# Shaping a nanobody against a PIN-like protein

The target is a DUF5615 family PIN-like protein from Cyanophyceae.

Target sequence: MVWQEVCAEKRFFITLDLDFSDVRRFPPGTHPGILLLRSRNRSRQAVLEILTRVVNEQSLTALKGCLVVADEIQTRIRRPLQNP

Starting nanobody, numbered sequentially rather than by an antibody scheme: QVQLVESGGGVVQAGGSLRLSCAASGSDFEIVMDAWYRQAPGNVRRLVAAILVENGKTNYEDSVRGRFTISRDNAENTVSLQMNSLKPEDTAIYYCNVITEPNGRLTFELSWGQGTQVTVSS

Predicted starting complex, target first:
């Protein structure tokens, strides 16, 4: 299972699968980090251009444990809950 | 799983040049993007240059544009960074990064090299 391997190996996970946006199932702070790419144009080149922008804008090493959702225009970051 | 080995770092005087290389090995993956990052003492690791494998499109941090060139040898799965007109502020540990698409799925993984030191003396 890809998700089980990601968690066992503590690998930052990049996907187009919108199921991973479900924070009840994948709470920030419980996984190594998820970058969800949302692209209207599903071509490989268009998806990789979003990825390139995110890599240029964000230090991916700083996003450990976060849920990051990026589309053609913007990047939204949901961070692990802190003990308030 | 991909293994990355960086080489080519060292000490050079300002105005000099270095060429970094990063060789990728392993099985059951396709590299979709290569990048070089750097981390100066006391700072976060930051992107220096990236190249998209599909079409060769490159992106550079503004401070290195025109001085650094990222390139890729597709046959050898090797990415290089030619660094010209080096300045003391280029001193950092340089890290190779690849984004792979294992097993042809629409998921991507990041892998990092161990880092190679570049020191530019004035």
């Amino acid at each position: 299972m890809v998700w089980q391997e990601v968690c066992a190996e503590k690998r930052f996970f990049i996907t187009l699968d919108l199921d991973f946006s479900d924070v009840r199932r994948f709470p920030p702070g419980t996984h190594p980090g998820i970058l969800l790419l949302r692209s209207r144009n599903r071509s490989r080149q268009a998806v990789l251009e979003i990825l390139t922008r995110v890599v240029n804008e964000q230090s991916l090493t700083a996003l450990k444990g976060c849920l990051v959702v990026a589309d053609e225009i913007q990047t939204r970051i949901r961070r692990p809950l802190q003990n308030p | 799983q991909v293994q990355l080995v960086e080489s080519g770092g060292g000490v050079v005087q300002a105005g000099g040049s270095l060429r970094l290389s990063c060789a990728a090995s392993g099985s059951d993956f396709e590299i979709v993007m290569d990048a070089w990052y750097r981390q100066a003492p006391g700072n976060v690791r930051r992107l220096v240059a990236a190249i998209l494998v599909e079409n060769g499109k490159t992106n550079y941090e503004d401070s290195v544009r025109g001085r650094f060139t990222i390139s890729r040898d597709n046959a050898e799965n090797t990415v290089s960074l030619q660094m010209n007109s080096l300045k003391p502020e280029d001193t950092a540990i340089y890290y190779c990064n690849v984004i792979t698409e294992p097993n042809g799925r629409l998921t991507f993984e990041l892998s990092w090299g161990q880092g190679t030191q570049v020191t530019v003396s004035s």

Every structure and outcome here is a computed prediction, untested by experiment.

## CDR3 and the target's strands

R105G and L106F change neighbours in the nanobody's CDR3. R105 has no lasting contact, while L106 rests on target L16. Does this design bind less or more avidly than the starting one?

About equally avidly, by prediction. G105 stays uninvolved, and F106 makes backbone hydrogen bonds to target T15 and L16 without evident net benefit. The start remains the incumbent, the best design so far.

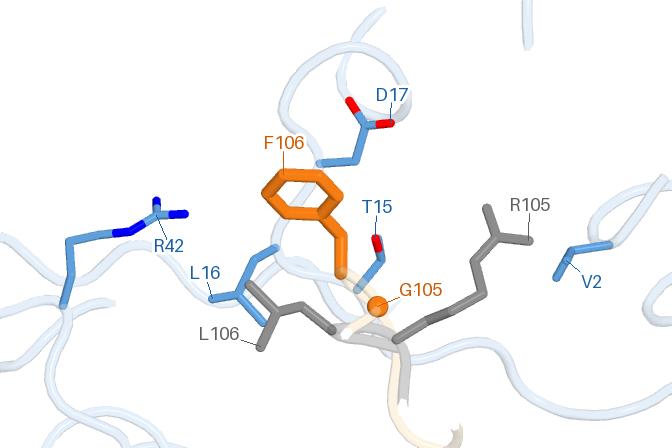
L106F and R105G near target T15, L16 and D17, with old side chains gray, new ones orange and target residues blue. Throughout, dashed lines are the polar contacts of just the one model drawn; the text follows the consensus of the predictions, so the two can differ.

E109D shortens a side chain that forms a salt bridge with target R11. Is it fair to claim a better binder?

No, predicted binding is about equal, and the incumbent stays. Aspartate keeps the bridge, so either length seems to serve.

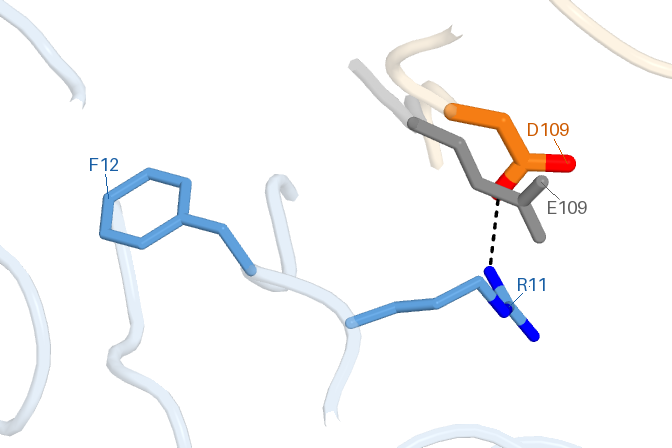
E109D beside target R11 and F12.

## The helical face at target N56 and R44

N59S alters a CDR2 residue lying against target N56, and R105N replaces the unengaged arginine. Do they make the association less stable?

No, it is modelled as more stable, and both carry forward. Binder S59 hydrogen bonds to target N56, while N105 finds no steady partner. The new bond may help, but neither mutation is tested alone.

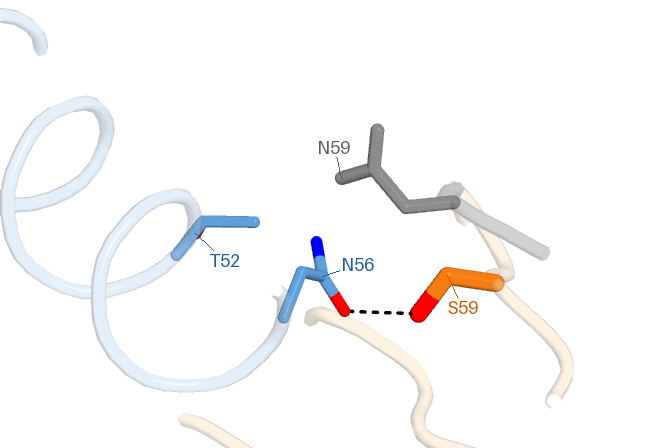
N59S with target T52 and N56.

E101D trims the CDR3 acid that pairs with target R44. Is the verdict tighter, looser or the same?

Tighter, the prediction says, so D101 joins the incumbent. Its salt bridge survives, although binder E109 loses its bridge to target R11 and F108 its backbone bond to target I14. The shorter acid may hold the arginine with less flexibility to surrender; the contacts alone do not explain the gain.

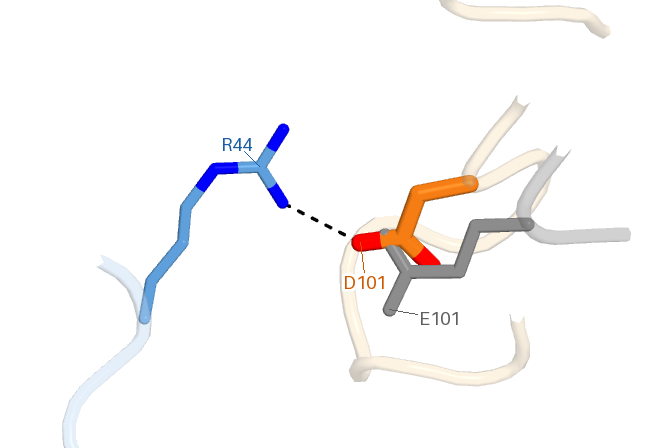
E101D facing target R44.

## CDR3's nonpolar contacts

I99M, D101P and L106F arrive together. I99 touches target L51, D101 pairs with target R44, and L106 lies against target L16, R44 and V47. Is the set beneficial, detrimental or neutral?

It is predicted to be strongly detrimental and is dropped. No reliable bound arrangement emerges. Proline removes a charge and constrains the loop, a plausible cause that cannot be separated from the other mutations.

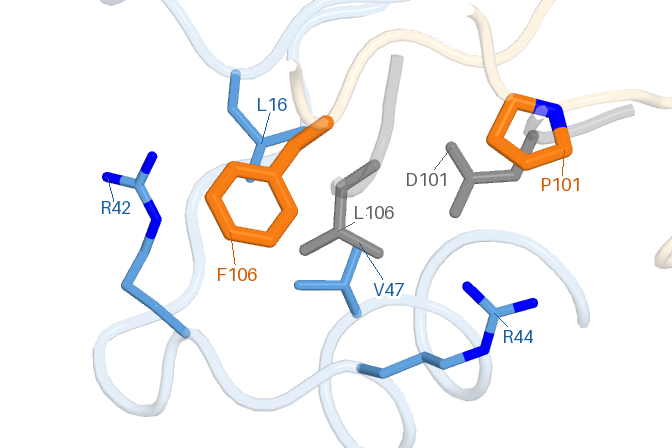
L106F and D101P laid onto the earlier design's pose, near target L16, R44 and V47.

L110F enlarges a leucine that contacts target I14. Would it bind more weakly or more strongly than the incumbent?

Far more weakly, by prediction, so leucine stays. The ring meets target L60 instead of I14. Both side chains are hydrophobic, which suggests that shape matters here too.

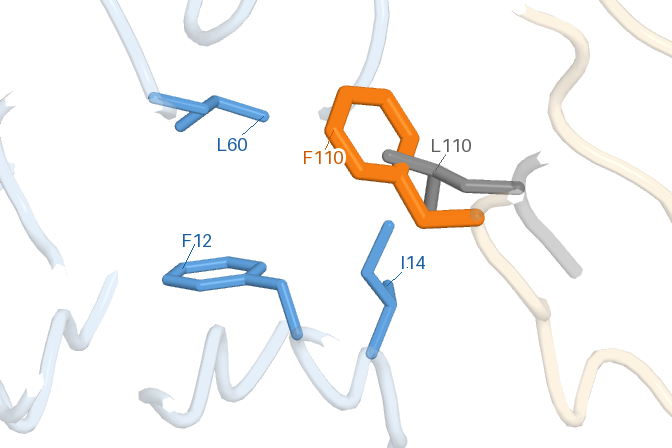
L110F among target F12, I14 and L60.

L106D puts an acid where leucine touches target L16, R44 and V47. Should we expect less or more avid binding?

Much less avid binding is predicted, and the mutation is discarded. D106 makes backbone hydrogen bonds to target T15 and L16 but sits close to target D17. Repulsion between the acids, with the lost nonpolar packing, probably outweighs those bonds.

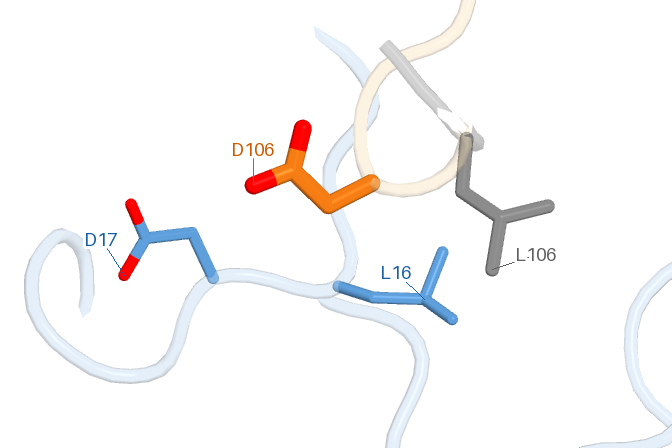
L106D near target L16 and D17, with the old binder laid onto the new pose.

## The three loops along the helices

D28N and M33I in CDR1 accompany L106F. D28 has no stable partner, M33 touches target T52 and V55, and L106 still meets target L16, R44 and V47. Would you agree that this makes a better binder?

The prediction agrees, and all three are kept. I33 lies against target L51 and T52, F106 retains leucine's partners, and N28 stays free. Both contact positions remain hydrophobic and may fit more snugly, though the credit cannot be divided.

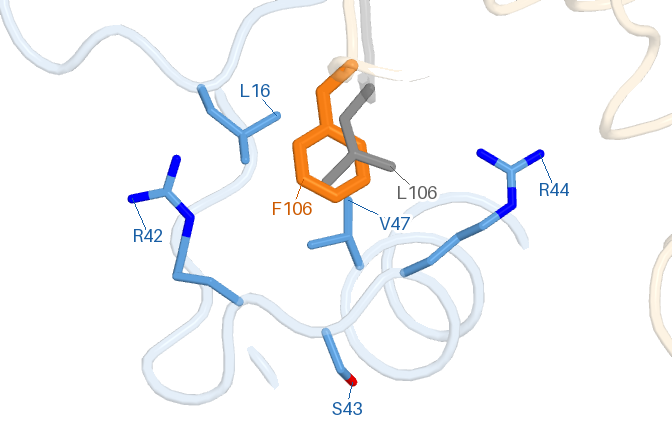
L106F with target L16, R44 and V47.

E30G, V32Y and S59N change three binder contacts: E30's salt bridge to target R44, V32's packing against target L48, and S59's hydrogen bond to target N56. Does the complex become less stable?

Yes, far less stable in the model, so the incumbent stands. Y32 hydrogen bonds to target R44 and covers L48 and L51, while N59 keeps the bond to target N56. G30 loses contact. The missing charge pair or tyrosine's bulk could be responsible.

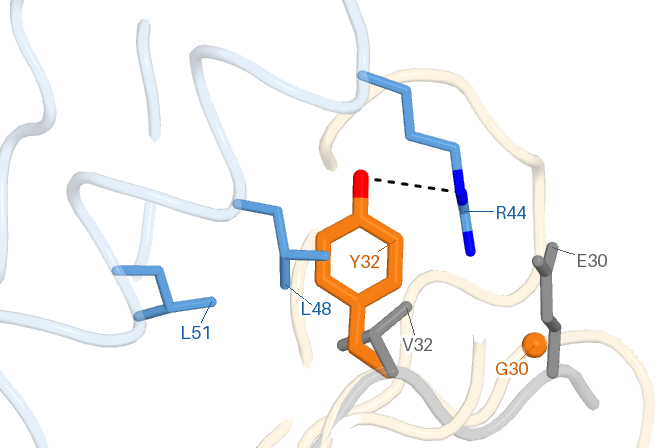
V32Y and E30G beside target R44, L48 and L51.

S59N returns with P102I and E109D. Binder S59 bonds to target N56, while P102 and E109 now lack steady contacts. Tighter, looser or unchanged?

Predicted binding is tighter, making this the incumbent. N59 both bonds to and rests against target N56, I102 reaches target M1, and D109 only grazes target E9, K10 and R11. The nanobody also shifts, bringing I99 onto target I14 and N105 against target F13 and T15. That reseating may matter more than any single side chain.

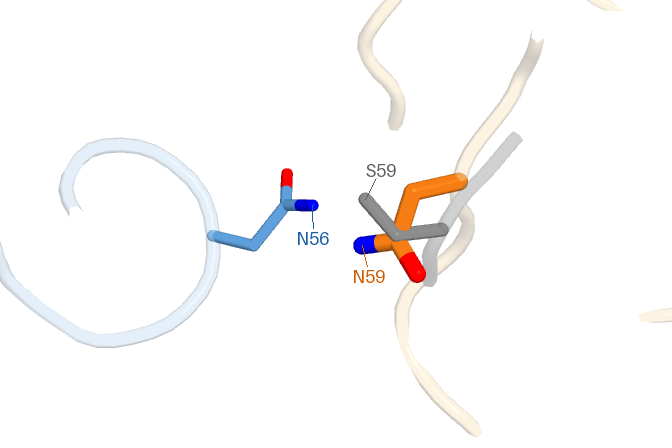
S59N next to target N56.

I99T and F108Y each introduce a hydroxyl into CDR3. I99 contacts target I14 and L51, while F108 touches target L60 and pairs its backbone with target F12. Do they help, harm or do neither?

They badly harm predicted binding and are rejected. The pose moves, and T99 scarcely reaches its former partners. Y108 keeps its contacts and adds packing against target F12. Added polarity probably suits this greasy patch poorly, though either mutation could dominate.

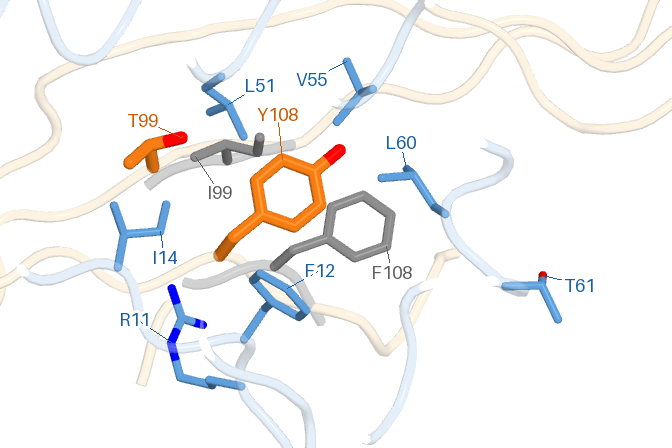
F108Y and I99T among target F12, I14, L51 and L60.

E54Q neutralizes a CDR2 acid that only brushes target R44, Q45 and L48. Would binding be weaker or stronger?

Stronger, according to the model, and Q54 is kept. It settles against target Q45 and L48; elsewhere, binder Q1 gains a hydrogen bond to target E9. A neutral amide is probably easier to tuck against the helix than a poorly paired charge.

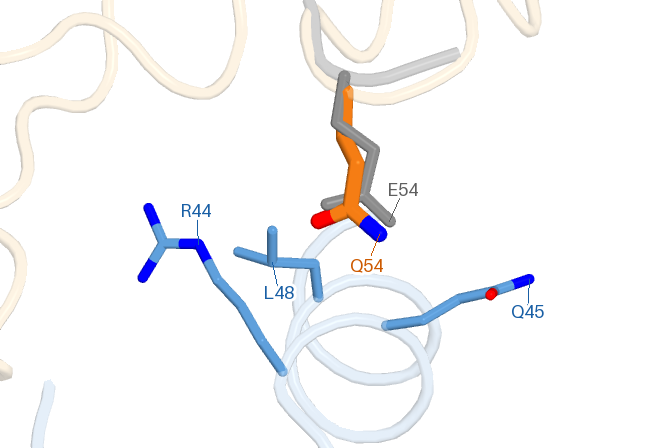
E54Q with target R44, Q45 and L48.

I33M, Q54E and N105R restore three starting residues. I33 touches target L51 and T52, Q54 meets target Q45 and L48, and N105 rests on target F13 while hydrogen bonding to T15. Is binding less or more avid?

Far less avid, as computed, so none is adopted. M33 adds target V55, but R105 lacks the bond to target T15. E54 bridges to target R44 as binder E30 loses that bridge, suggesting an exchange of partners with little gain.

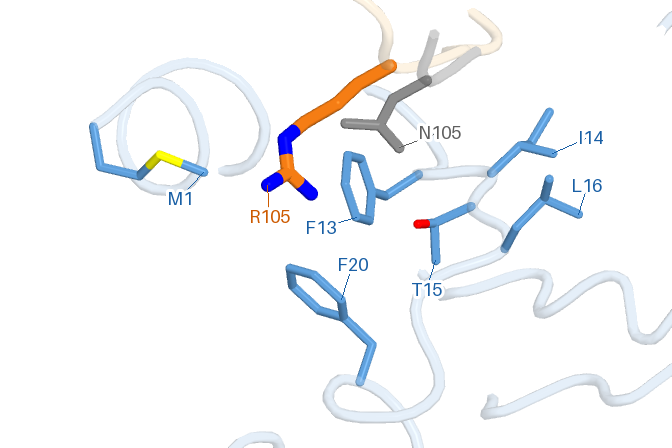
N105R near target F13, T15 and L16.

## CDR3 along the strand edge

I33T, D101H and L110D come as a set. I33 touches target L51 and T52, and D101 pairs with target R44. L110 now nestles among target K10, F12, P32 and K64, bonding to K10's backbone. Does a claim of better binding hold?

No, predicted binding is far worse, with no dependable pose to inspect, and the incumbent stays. Making two hydrophobic contacts polar while removing a paired acid may simply cost too much.

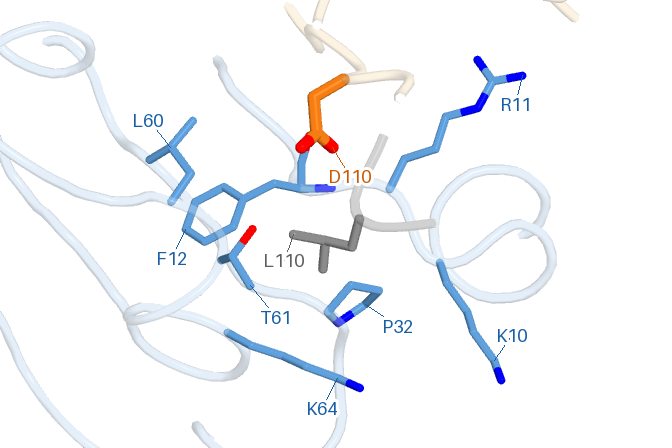
L110D laid onto the earlier design's pose, among target K10, F12, P32 and K64.

N105E alone replaces the asparagine that contacts target F13 and T15. Does it destabilize the association?

Yes, predicted stability falls sharply, so N105 remains. E105 still touches target F13 and bonds to the backbone of target M1, but loses the T15 bond. Arginine loses it too, suggesting that this pose suits a short, neutral amide better than a long side chain of either charge.

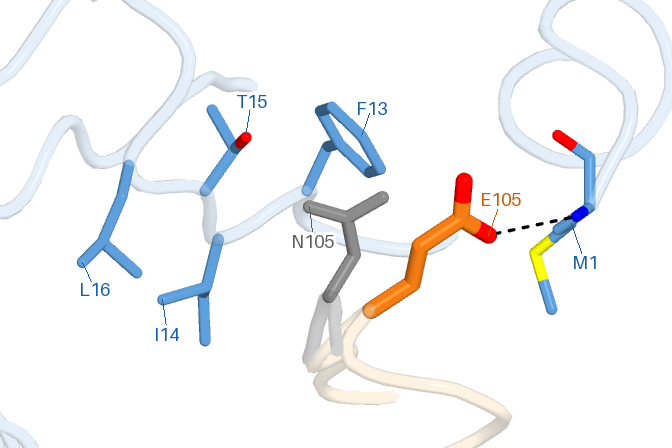
N105E beside target M1, F13 and T15.

S111D changes a serine that skims target E9 and K10. What is the verdict: tighter, looser or the same?

About the same in the model, and serine is retained. D111 hardly reaches target K10, probably too marginal a contact for its charge to count.

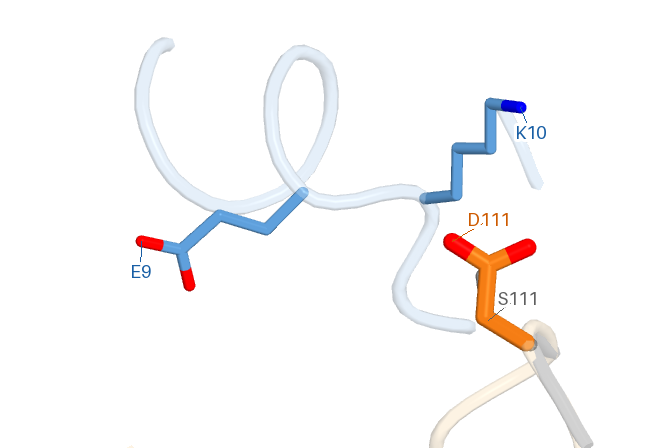
S111D near target E9 and K10.

## The whole interface

The best design is the incumbent established by E54Q, predicted to bind far better than the start, with a confidently modelled interface. It carries D28N, M33I, E54Q, E101D, P102I, R105N, L106F and E109D.

Final sequence: QVQLVESGGGVVQAGGSLRLSCAASGSNFEIVIDAWYRQAPGNVRRLVAAILVQNGKTNYEDSVRGRFTISRDNAENTVSLQMNSLKPEDTAIYYCNVITDINGNFTFDLSWGQGTQVTVSS

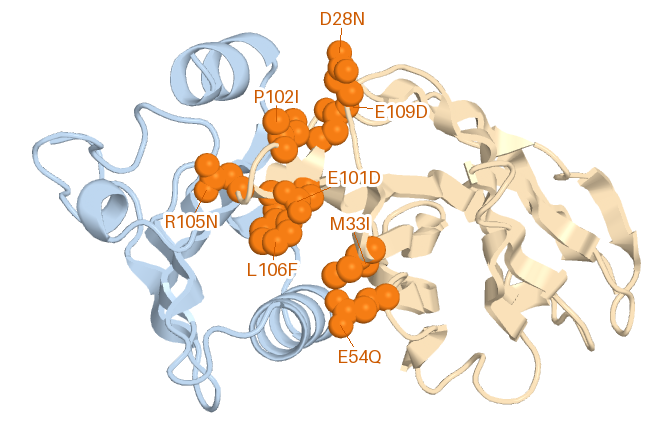
The final complex, with the target pale blue, the binder pale orange and side chains that differ from the start as orange spheres.

The predictions favor a CDR3 that runs along the target's strand, with binder F106, F108 and L110 bonding backbone to backbone with target I14, F12 and K10. Their hydrophobic side chains join binder V32, I33, L52 and I99 in covering a surface that includes target F12, I14, L48, L51 and L60.

Around that core, they favor acids at binder positions 30 and 101 for target R44, preferably aspartate at 101, and neutral amides at 54 and 105. Position 59 can reach target N56 with serine or asparagine.

They disfavor aspartate at 106, phenylalanine at 110 and glutamate at 105. Less directly, the combined mutations argue against removing the acids paired with target R44 or making the hydrophobic core more polar.